# Substitutions in an antibody Fv against ribosomal protein bS16

The target was small ribosomal subunit protein bS16: MVVIRLARHGRKNFPFYKIVVSDSRFSVKKRFIERIGFFNPFSLVKEKKFNINIDRFQYWINKGAKPSDRTRNLISKFNSIDT

The starting Fv, with each chain numbered sequentially, was: VH: EVQLVESGGDLVKPGGSLKLSCAASGFTFSDYDMSWVRQTPDKRLEWVATIESDSGSAYYPDSVKGRFTISRDNAKNTLYLQMSSLKSEDSAMYYCAREQEPLVPSLAYWGQGTLVTVSA VL: DIVMTQSPSSLTVTAGEKVTMSCTSSQSLYRSNFNSNALTWYQQKPGQPPKVLIYWAKKRASGVPDRFTGSGSGTDFTLTISSVQAEDLAVYYCQNANPKSSTFGGGTKLELK

Predicted structure:
């Protein structure tokens, strides 16, 4: 099953996340099909804190990929003109 | 295939109340944000309410805030709109709508609508 | 609320002609976290509910013919139909597609001679 999920990277206490398309049977740190975005919780600039490639997100959704709950919540958090 | 069927539209008097329902099928209802959009007699479209799939948070324009309540029953695959203190300007065709894809803000699926008429 | 203004209010054209219609917003619809504008175009044929044509300003929905093109950014957006067909008789609406505060334009009615 193909999923869109967060892959934790960076150092202890300074994580950042890649938003990746992967097979749910494999660890996202070891195998993924495509990186389509990022989440950097330590960025002080909102535009640099989160980004997702809408073209690639839509492509994989059309192929049946399922976003994880964490990925959905993150997208919803940033899906506002006010932010 | 995605299907949305609205019901509960009626003729009501000003100040009255009405509850609309939308039966959903052909998709995992609990995965999607759902909305109500109305079309007034002059053919203008007005967003009325949105309810999130996971948090149940609801959002409304000022024109209906405090008078309308959107809710959902994921076990019944049903979306609701409770309307109270109805006014003549609330007369419209009310559509149930689903977003195109999870977390993509476009309303790709619409029902056929249910007609609400508010008249003395 | 973001005010969406469409122009013209109506158009009459001959089949095969190119049609351009405008949508402007009172505030920018650009979403930097998505590198896209939250602007959706709908087509509504007589007696039917609206149907998505274009989302994120420029992306065609599934099954929408290539003759439909969305363009623009920020506050100024355009829907273009490169060669109008008889089946394109409809009203076209633009929408500020903010899930927490959405607004629609007043529509552009397309008629054929």
């Amino acid at each position: 099953m193909v999923v869109i999920r967060l892959a934790r990277h960076g150092r202890k206490n300074f994580p950042f996340y890649k938003i990746v398309v992967s097979d749910s049977r494999f660890s996202v740190k070891k195998r993924f099909i495509e990186r389509i975005g990022f989440f950097n919780p330590f960025s002080l600039v909102k535009e640099k804190k989160f980004n997702i490639n809408i073209d690639r997100f839509q492509y994989w959704i059309n192929k049946g990929a399922k976003p994880s709950d964490r990925t959905r919540n993150l997208i919803s958090k940033f899906n506002s003109i006010d932010t | 295939e995605v299907q949305l069927v609205e019901s509960g539209g009626d003729l009501v008097k000003p100040g009255g109340s009405l509850k609309l329902s939308c039966a959903a099928s052909g998709f995992t209802f609990s995965d999607y944000d759902m909305s109500w959009v109305r079309q007034t007699p002059d053919k203008r479209l007005e967003w009325v309410a949105t309810i999130e799939s996971d948090s149940g948070s609801a959002y409304y324009p000022d024109s209906v805030k405090g008078r309308f309540t959107i809710s959902r029953d994921n076990a019944k695959n049903t979306l609701y709109l409770q309307m109270s203190s109805l006014k003549s300007e609330d007369s419209a065709m009310y559509y149930c709508a689903r977003e195109q894809e999870p977390l993509v803000p476009s309303l790709a699926y619409w029902g056929q609508g249910t007609l609400v008429t508010v008249s003395a | 609320d973001i005010v969406m203004t469409q122009s013209p209010s109506s158009l009459t054209v001959t089949a095969g002609e190119k049609v351009t219609m405008s949508c402007t917003s009172s505030q920018s619809l650009y979403r930097s976290n998505f590198n896209s504008n939250a602007l959706t175009w709908y087509q509504q044929k007589p007696g039917q509910p609206p149907k998505v044509l274009i989302y994120w300003a420029k992306k065609r929905a599934s099954g929408v013919p290539d003759r439909f093109t969305g363009s623009g950014s920020g506050t100024d957006f355009t829907l273009t139909i490169s060669s109008v067909q008889a089946e394109d008789l409809a009203v076209y609406y633009c929408q500020n597609a903010n899930p927490k505060s959405s607004t629609f334009g007043g529509g552009t009615k397309l008629e054929l001679k």

All structures and outcomes here were computed, and none was checked by experiment.

## Step 1: H:Leu103 to Ile and L:Phe34 to Ile

On the heavy chain, H:Leu103 in CDR-H3 touched target residues Arg72 and Ile75 (target residues carry no prefix). On the light chain, L:Phe34 in CDR-L1 lay against Phe50, Ile52, Ile54, Ile75, Phe78 and Asn79.

Changing both to Ile was predicted to be deleterious, and the starting design remained the running best. The complex could not be modelled reliably, so no contacts explained the loss.

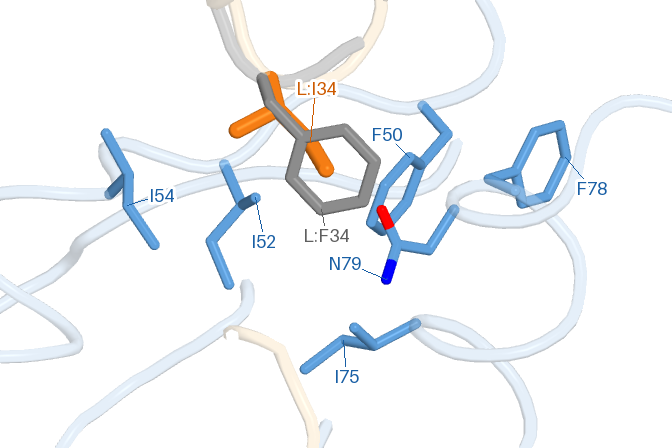
L:Phe34 to Ile is shown near Phe50, Ile54 and Phe78, with the old side chain gray, the new one orange and target residues blue. Only one of the repeated predictions is pictured each time, with dashes for its possible hydrogen bonds; the discussion ignores those that don't recur across predictions.

## Step 2: L:Arg31 to Val and L:Asn98 to His

L:Arg31 in CDR-L1 hydrogen-bonded to the Phe78 backbone, while L:Asn98 in CDR-L3 had no consistent target contact. Predicted affinity fell, and the pair was dropped. No trustworthy binding geometry emerged, though Val cannot supply the side-chain hydrogen bond that Arg made.

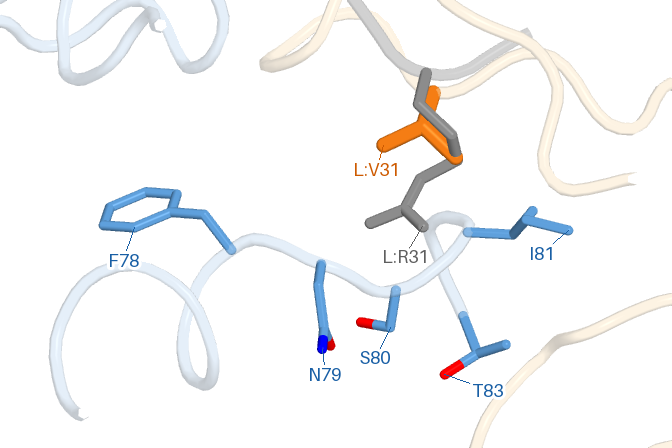
L:Arg31 to Val is shown beside Phe78, Asn79 and Ile81.

## Step 3: H:Leu103 to Phe

This time the leucine against Arg72 and Ile75 was replaced alone. The substitution was predicted to be neutral and was not kept. Phe retained both neighbors and reached Phe57 and Ser76, while L:Lys59 lost its packing against Asp55. A wider contact apparently brought no net advantage.

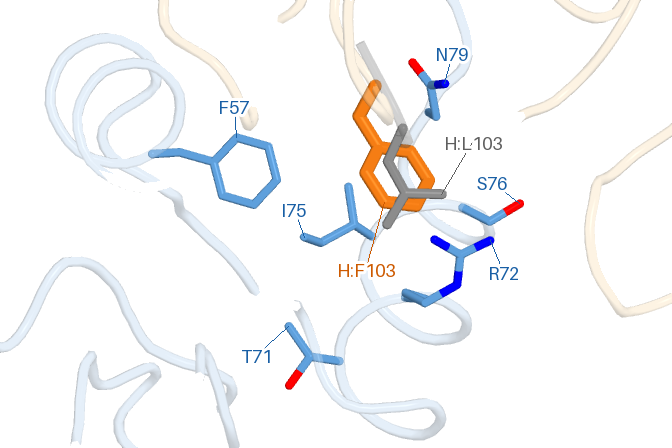
H:Leu103 to Phe is shown among Phe57, Arg72, Ile75 and Ser76.

## Step 4: H:Asp31 to Asn

H:Asp31 in CDR-H1 formed a salt bridge with Lys66 and a backbone hydrogen bond to Arg72. Predicted affinity held about level, so Asp stayed.

Asn kept the backbone bond but lost the salt bridge. Elsewhere, H:Glu101 paired with Arg72 and L:Tyr55 hydrogen-bonded to Gln58, which may have compensated.

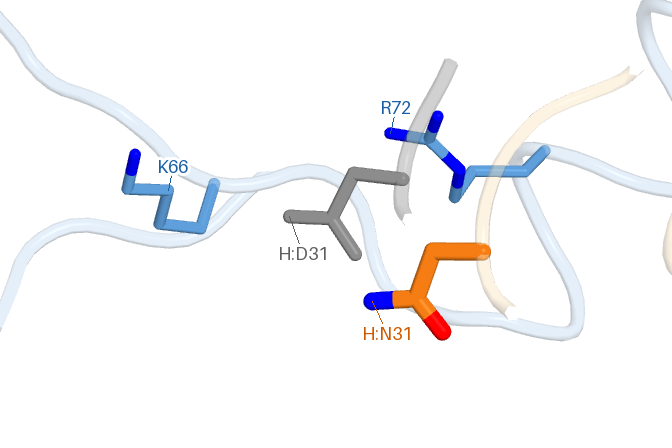
H:Asp31 to Asn is shown with Lys66 and Arg72.

## Step 5: L:Phe34 to Leu and L:Pro99 to Ile

L:Phe34 covered the largely hydrophobic patch around Phe50 and Phe78, and L:Pro99 in CDR-L3 touched Asn79. The pair was predicted to be deleterious and was discarded. Placement on the target was uncertain, and neither substitution could be singled out.

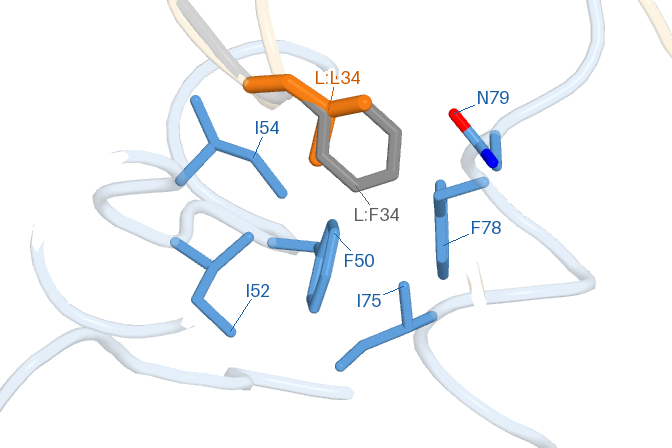
L:Phe34 to Leu is shown near Phe50, Ile52, Ile75 and Phe78.

## Step 6: L:Arg31 to Leu and L:Asn98 to Tyr

L:Arg31 bonded to the Phe78 backbone, and L:Asn98 lacked a regular partner. These replacements also lowered predicted affinity, leaving the running best unchanged. Losing the arginine's bond was again a possible cause, but the model was too uncertain to tell.

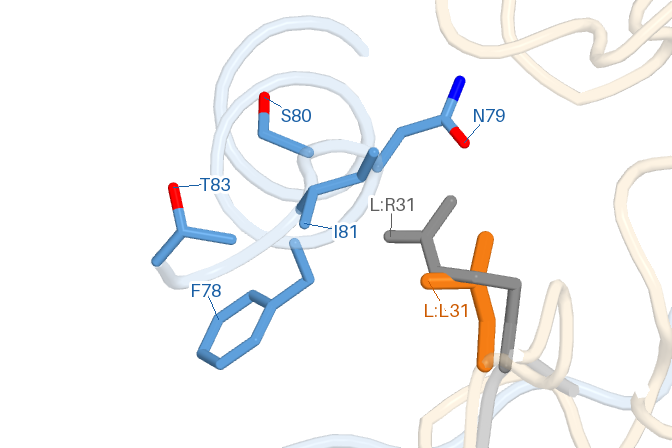
L:Arg31 to Leu is shown beside Phe78, Asn79 and Ile81.

## Step 7: H:Asp31 to Glu and H:Leu103 to Val

H:Asp31 engaged Lys66 and Arg72, while H:Leu103 rested against Arg72 and Ile75. Predicted affinity rose sharply, and this design became the running best.

Glu kept the Lys66 salt bridge and leaned against Arg72. Val retained Ile75 and exchanged Arg72 for Ile54 and Phe57, an entirely hydrophobic setting that plausibly suited its compact, branched side chain. H:Asp54 also gained a hydrogen bond to Asn73, and H:Pro102 met Arg72. Neither substitution was tested alone, so the credit belonged to the pair.

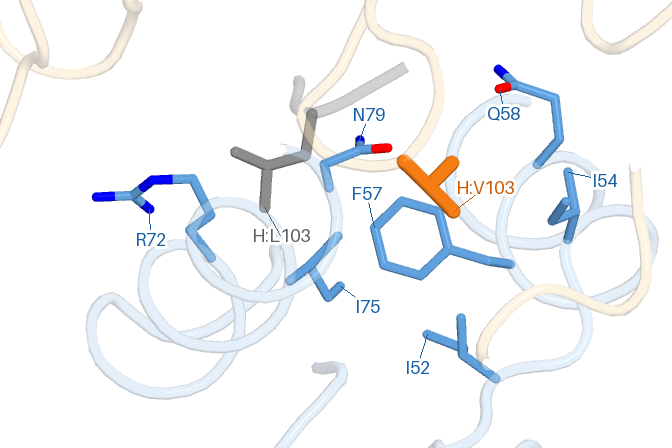
H:Leu103 to Val is shown among Ile54, Phe57, Arg72 and Ile75.

## Step 8: L:Asn33 to Thr and L:Tyr55 to Phe

L:Asn33 in CDR-L1 hydrogen-bonded to the backbones of Lys46 and Phe50, touched Phe50 and Phe78, and bonded through its own backbone to Asn51 and Ile52. The framework residue L:Tyr55 only grazed Gln58.

The pair was predicted to be strongly deleterious and was rejected. Thr kept only the packing against Phe50, and Phe made no lasting contact. Loss of the asparagine's hydrogen bonds was a likely cause, although removing the tyrosine hydroxyl may have contributed.

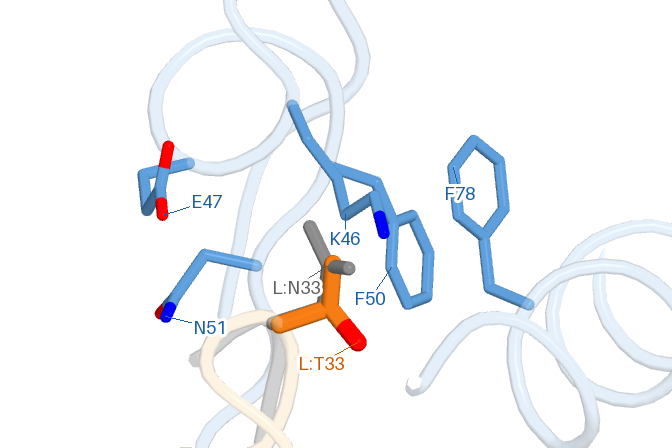
L:Asn33 to Thr is shown with Lys46, Phe50, Asn51 and Phe78.

## Step 9: H:Glu101 to Asn

H:Glu101 in CDR-H3 lay against Ile61. Its replacement was predicted to be beneficial and was carried forward.

Asn hydrogen-bonded to Gln58, as did L:Tyr55, and H:Pro102 gained contact with Phe57. A short neutral amide with a polar partner probably fitted better than a carboxylate beside a hydrophobic residue.

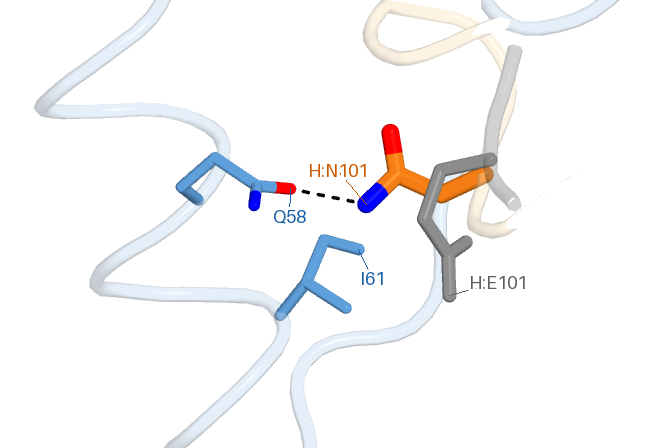
H:Glu101 to Asn is shown with Gln58 and Ile61.

## Step 10: H:Pro102 to Val and H:Pro105 to Gln

In CDR-H3, H:Pro102 touched Phe57, Arg72 and Ile75 and made a backbone hydrogen bond to Asn79, which H:Pro105 also touched. Predicted affinity rose, and both substitutions entered the running best.

Val contacted Arg72, Ile75 and Ser76 and kept the backbone bond. Gln and the H:Val103 backbone both gained hydrogen bonds to Asn79, although L:Tyr55 lost its bond to Gln58. Removing the prolines' constraints while adding an amide may have let the loop settle around Asn79.

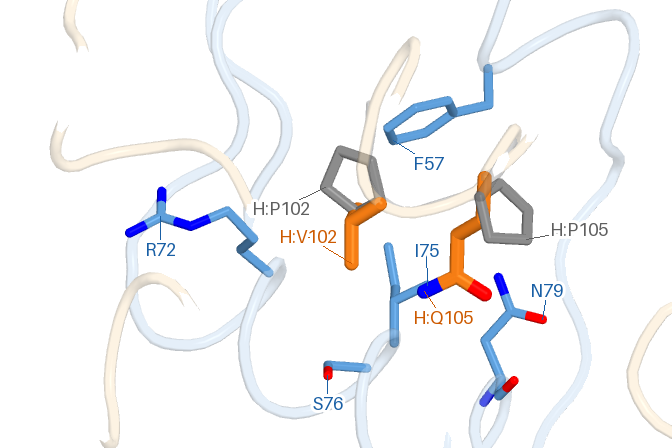
H:Pro102 to Val and H:Pro105 to Gln are shown near Arg72, Ile75, Ser76 and Asn79.

## Step 11: H:Val103 to Glu

H:Val103 sat against Ile54, Phe57 and Ile75, with its backbone bonded to Asn79. Glu brought a steep fall in predicted affinity, so Val stayed.

Glu merely brushed Ile61, Pro67 and Arg72, and H:Val102 and H:Gln105 lost their bonds to Asn79. The cost of burying a charge probably drove the residue off the hydrophobic patch and disturbed the loop.

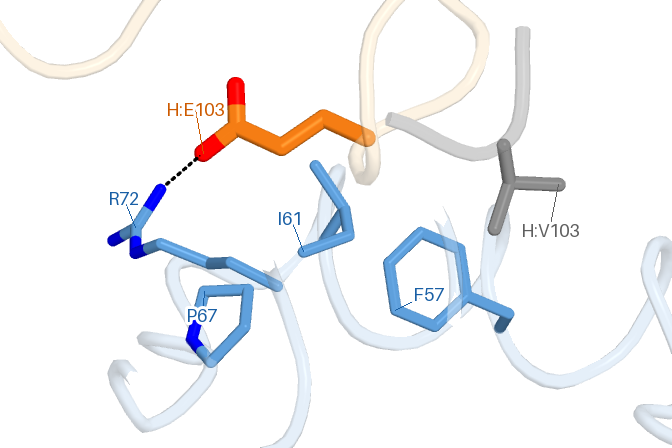
H:Val103 to Glu is shown near Phe57, Ile61, Pro67 and Arg72, with the old binder overlaid on the new pose.

## Step 12: H:Val103 to Thr and L:Tyr55 to Leu

H:Val103 occupied the same patch, and L:Tyr55 rested on Gln58. Together, the substitutions were predicted to be highly deleterious and were dropped.

Thr preserved the valine's contacts, but Leu hardly reached Gln58, the binder shifted, H:Gln105 lost Asn79, and H:Asp54 approached the like-charged Asp69. A hydroxyl in hydrophobic surroundings, the missing tyrosine ring, or both could have been responsible.

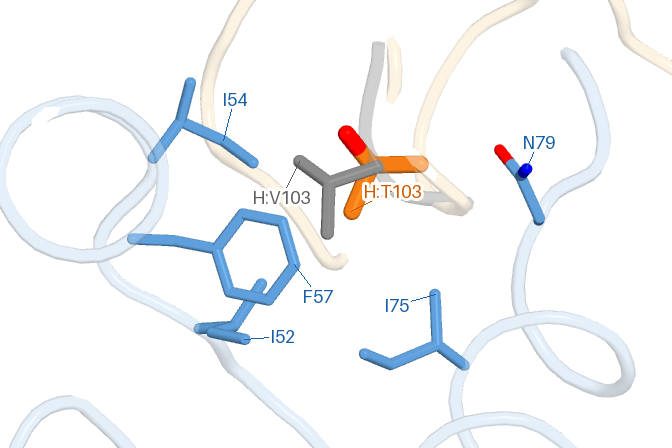
H:Val103 to Thr is shown among Ile54, Phe57, Ile75 and Asn79.

## Step 13: H:Glu31 to Gln

H:Glu31 formed a salt bridge with Lys66. Removing its charge was predicted to be neutral, and Glu was retained. Gln only skimmed Arg72, while L:Asn98 lost a hydrogen bond to Ile81 and L:Lys100 a salt bridge with Asp82. Together with step 4, this suggested that the Lys66 bridge was dispensable.

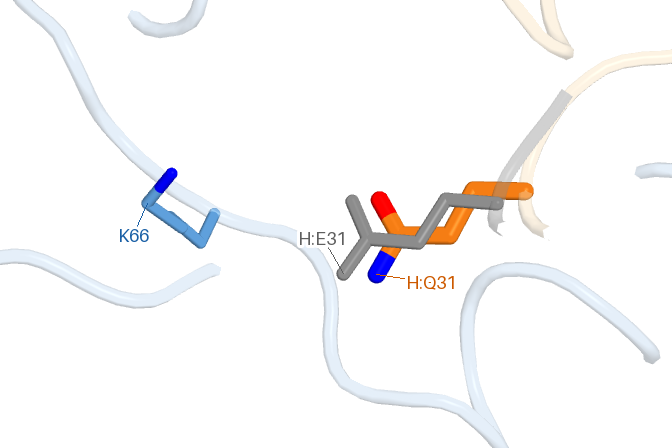
H:Glu31 to Gln is shown beside Lys66.

## Step 14: H:Asn101 to Lys

H:Asn101 touched Phe57 and hydrogen-bonded to Gln58. Predicted affinity fell sharply, and the substitution was rejected.

Lys lost both contacts and sat near Lys66, while H:Val102 left Arg72, Ile75 and Ser76 for Gln58. Charge repulsion and loss of the amide's bond probably displaced the loop.

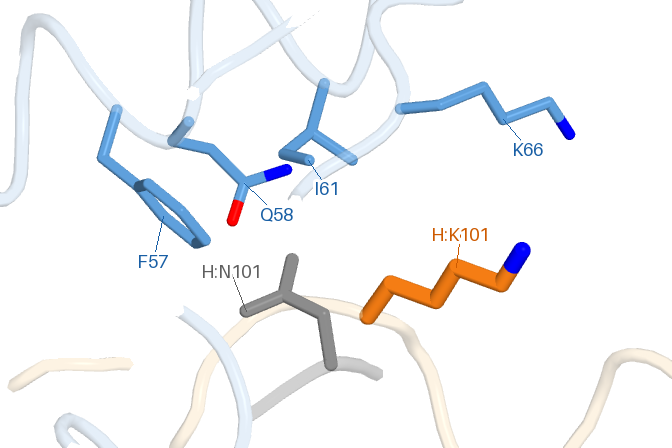
H:Asn101 to Lys is shown with Phe57, Gln58 and Lys66.

## Step 15: L:Tyr55 to Arg

Here the tyrosine against Gln58 was changed alone. Arg was predicted to be strongly deleterious, so Tyr remained.

Arg made scant contact with Gln58, H:Asn101 lost Phe57, and H:Val102 lost Ile75 and Ser76. The tyrosine may therefore have helped to position CDR-H3, consistent with the losses in steps 8 and 12.

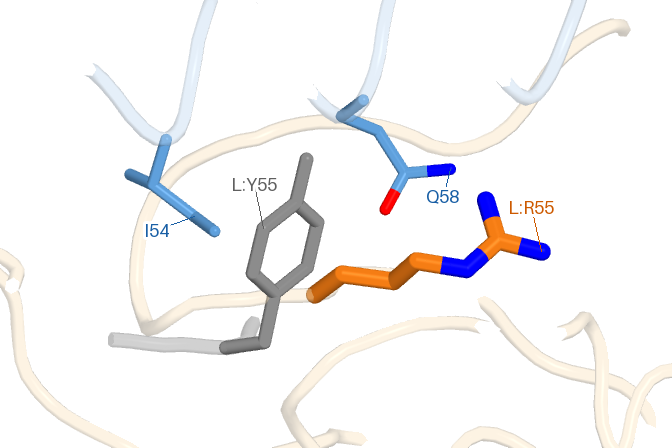
L:Tyr55 to Arg is shown near Ile54 and Gln58.

## Step 16: H:Asp54 to Glu

H:Asp54 in CDR-H2 formed a salt bridge with Arg72. Lengthening it left predicted affinity about the same, and Asp stayed. Glu kept the bridge and also touched Asn73, suggesting that either acid could serve.

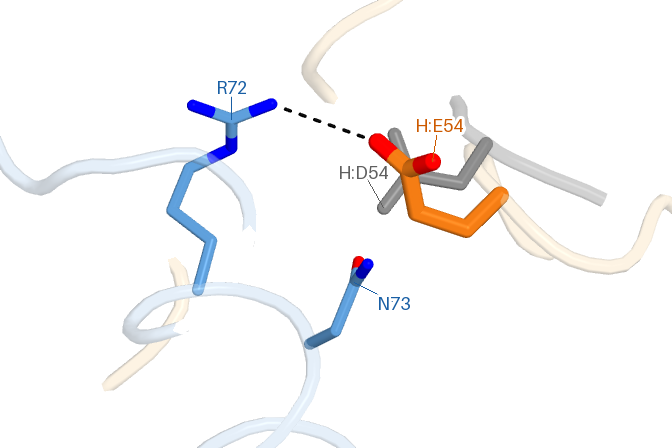
H:Asp54 to Glu is shown with Arg72 and Asn73.

## Step 17: L:Phe34 to Arg

L:Phe34 still contacted Phe50, Ile52, Ile54, Ile75, Phe78 and Asn79. The substitution was predicted to be neutral and was not adopted.

Arg lay along Ile52 and Ile54 and hydrogen-bonded to Asn79, while H:Val103 and H:Gln105 lost their bonds to that residue. Its aliphatic stem and polar tip may have offset the losses, so an aromatic ring did not appear essential.

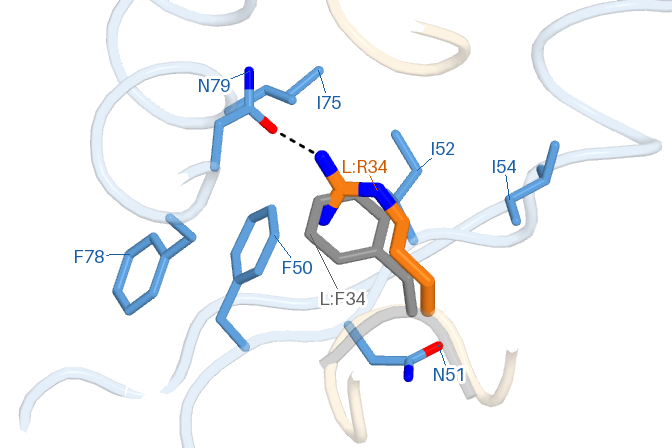
L:Phe34 to Arg is shown among Phe50, Ile52, Ile54 and Asn79.

## The resulting design and the target's preferences

The best design overall came from step 10: VH: EVQLVESGGDLVKPGGSLKLSCAASGFTFSEYDMSWVRQTPDKRLEWVATIESDSGSAYYPDSVKGRFTISRDNAKNTLYLQMSSLKSEDSAMYYCAREQNVVVQSLAYWGQGTLVTVSA VL: DIVMTQSPSSLTVTAGEKVTMSCTSSQSLYRSNFNSNALTWYQQKPGQPPKVLIYWAKKRASGVPDRFTGSGSGTDFTLTISSVQAEDLAVYYCQNANPKSSTFGGGTKLELK

It carried H:Asp31 to Glu, H:Glu101 to Asn, H:Pro102 to Val, H:Leu103 to Val and H:Pro105 to Gln, and its predicted affinity was far above that of the start.

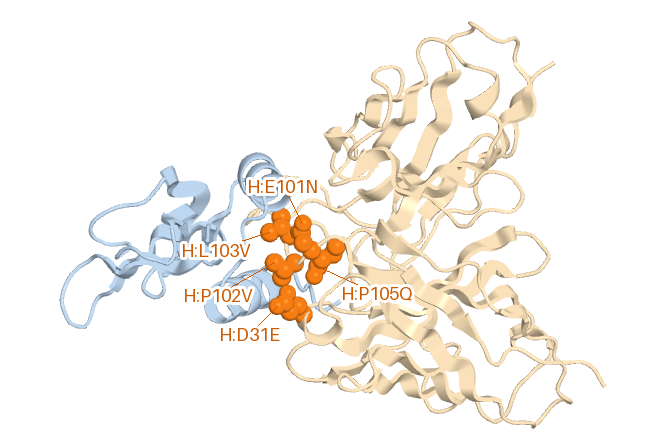
The whole final complex is shown with the target pale blue, the binder pale orange and the substituted side chains as orange spheres.

The predictions favored a CDR-H3 that combined compact hydrophobic residues with neutral amides. H:Val103 met Ile54, Phe57 and Ile75, H:Val102 lay along the helix bearing Arg72 and Ser76, and H:Asn101 and H:Gln105 bonded to Gln58 and Asn79, respectively.

On the light chain, they favored keeping L:Tyr55 and, on evidence from paired substitutions only, the hydrogen-bonding L:Asn33 and L:Arg31. L:Phe34 covered the hydrophobic patch but could give way to Arg, whereas Ile and Leu appeared only in pairs that lowered predicted affinity. H:Glu31 tolerated an amide, and H:Asp54 a longer acid.

The predictions most clearly disfavored an acid in place of H:Val103 and a positive charge in place of H:Asn101 or L:Tyr55, each of which also disrupted neighboring CDR-H3 contacts.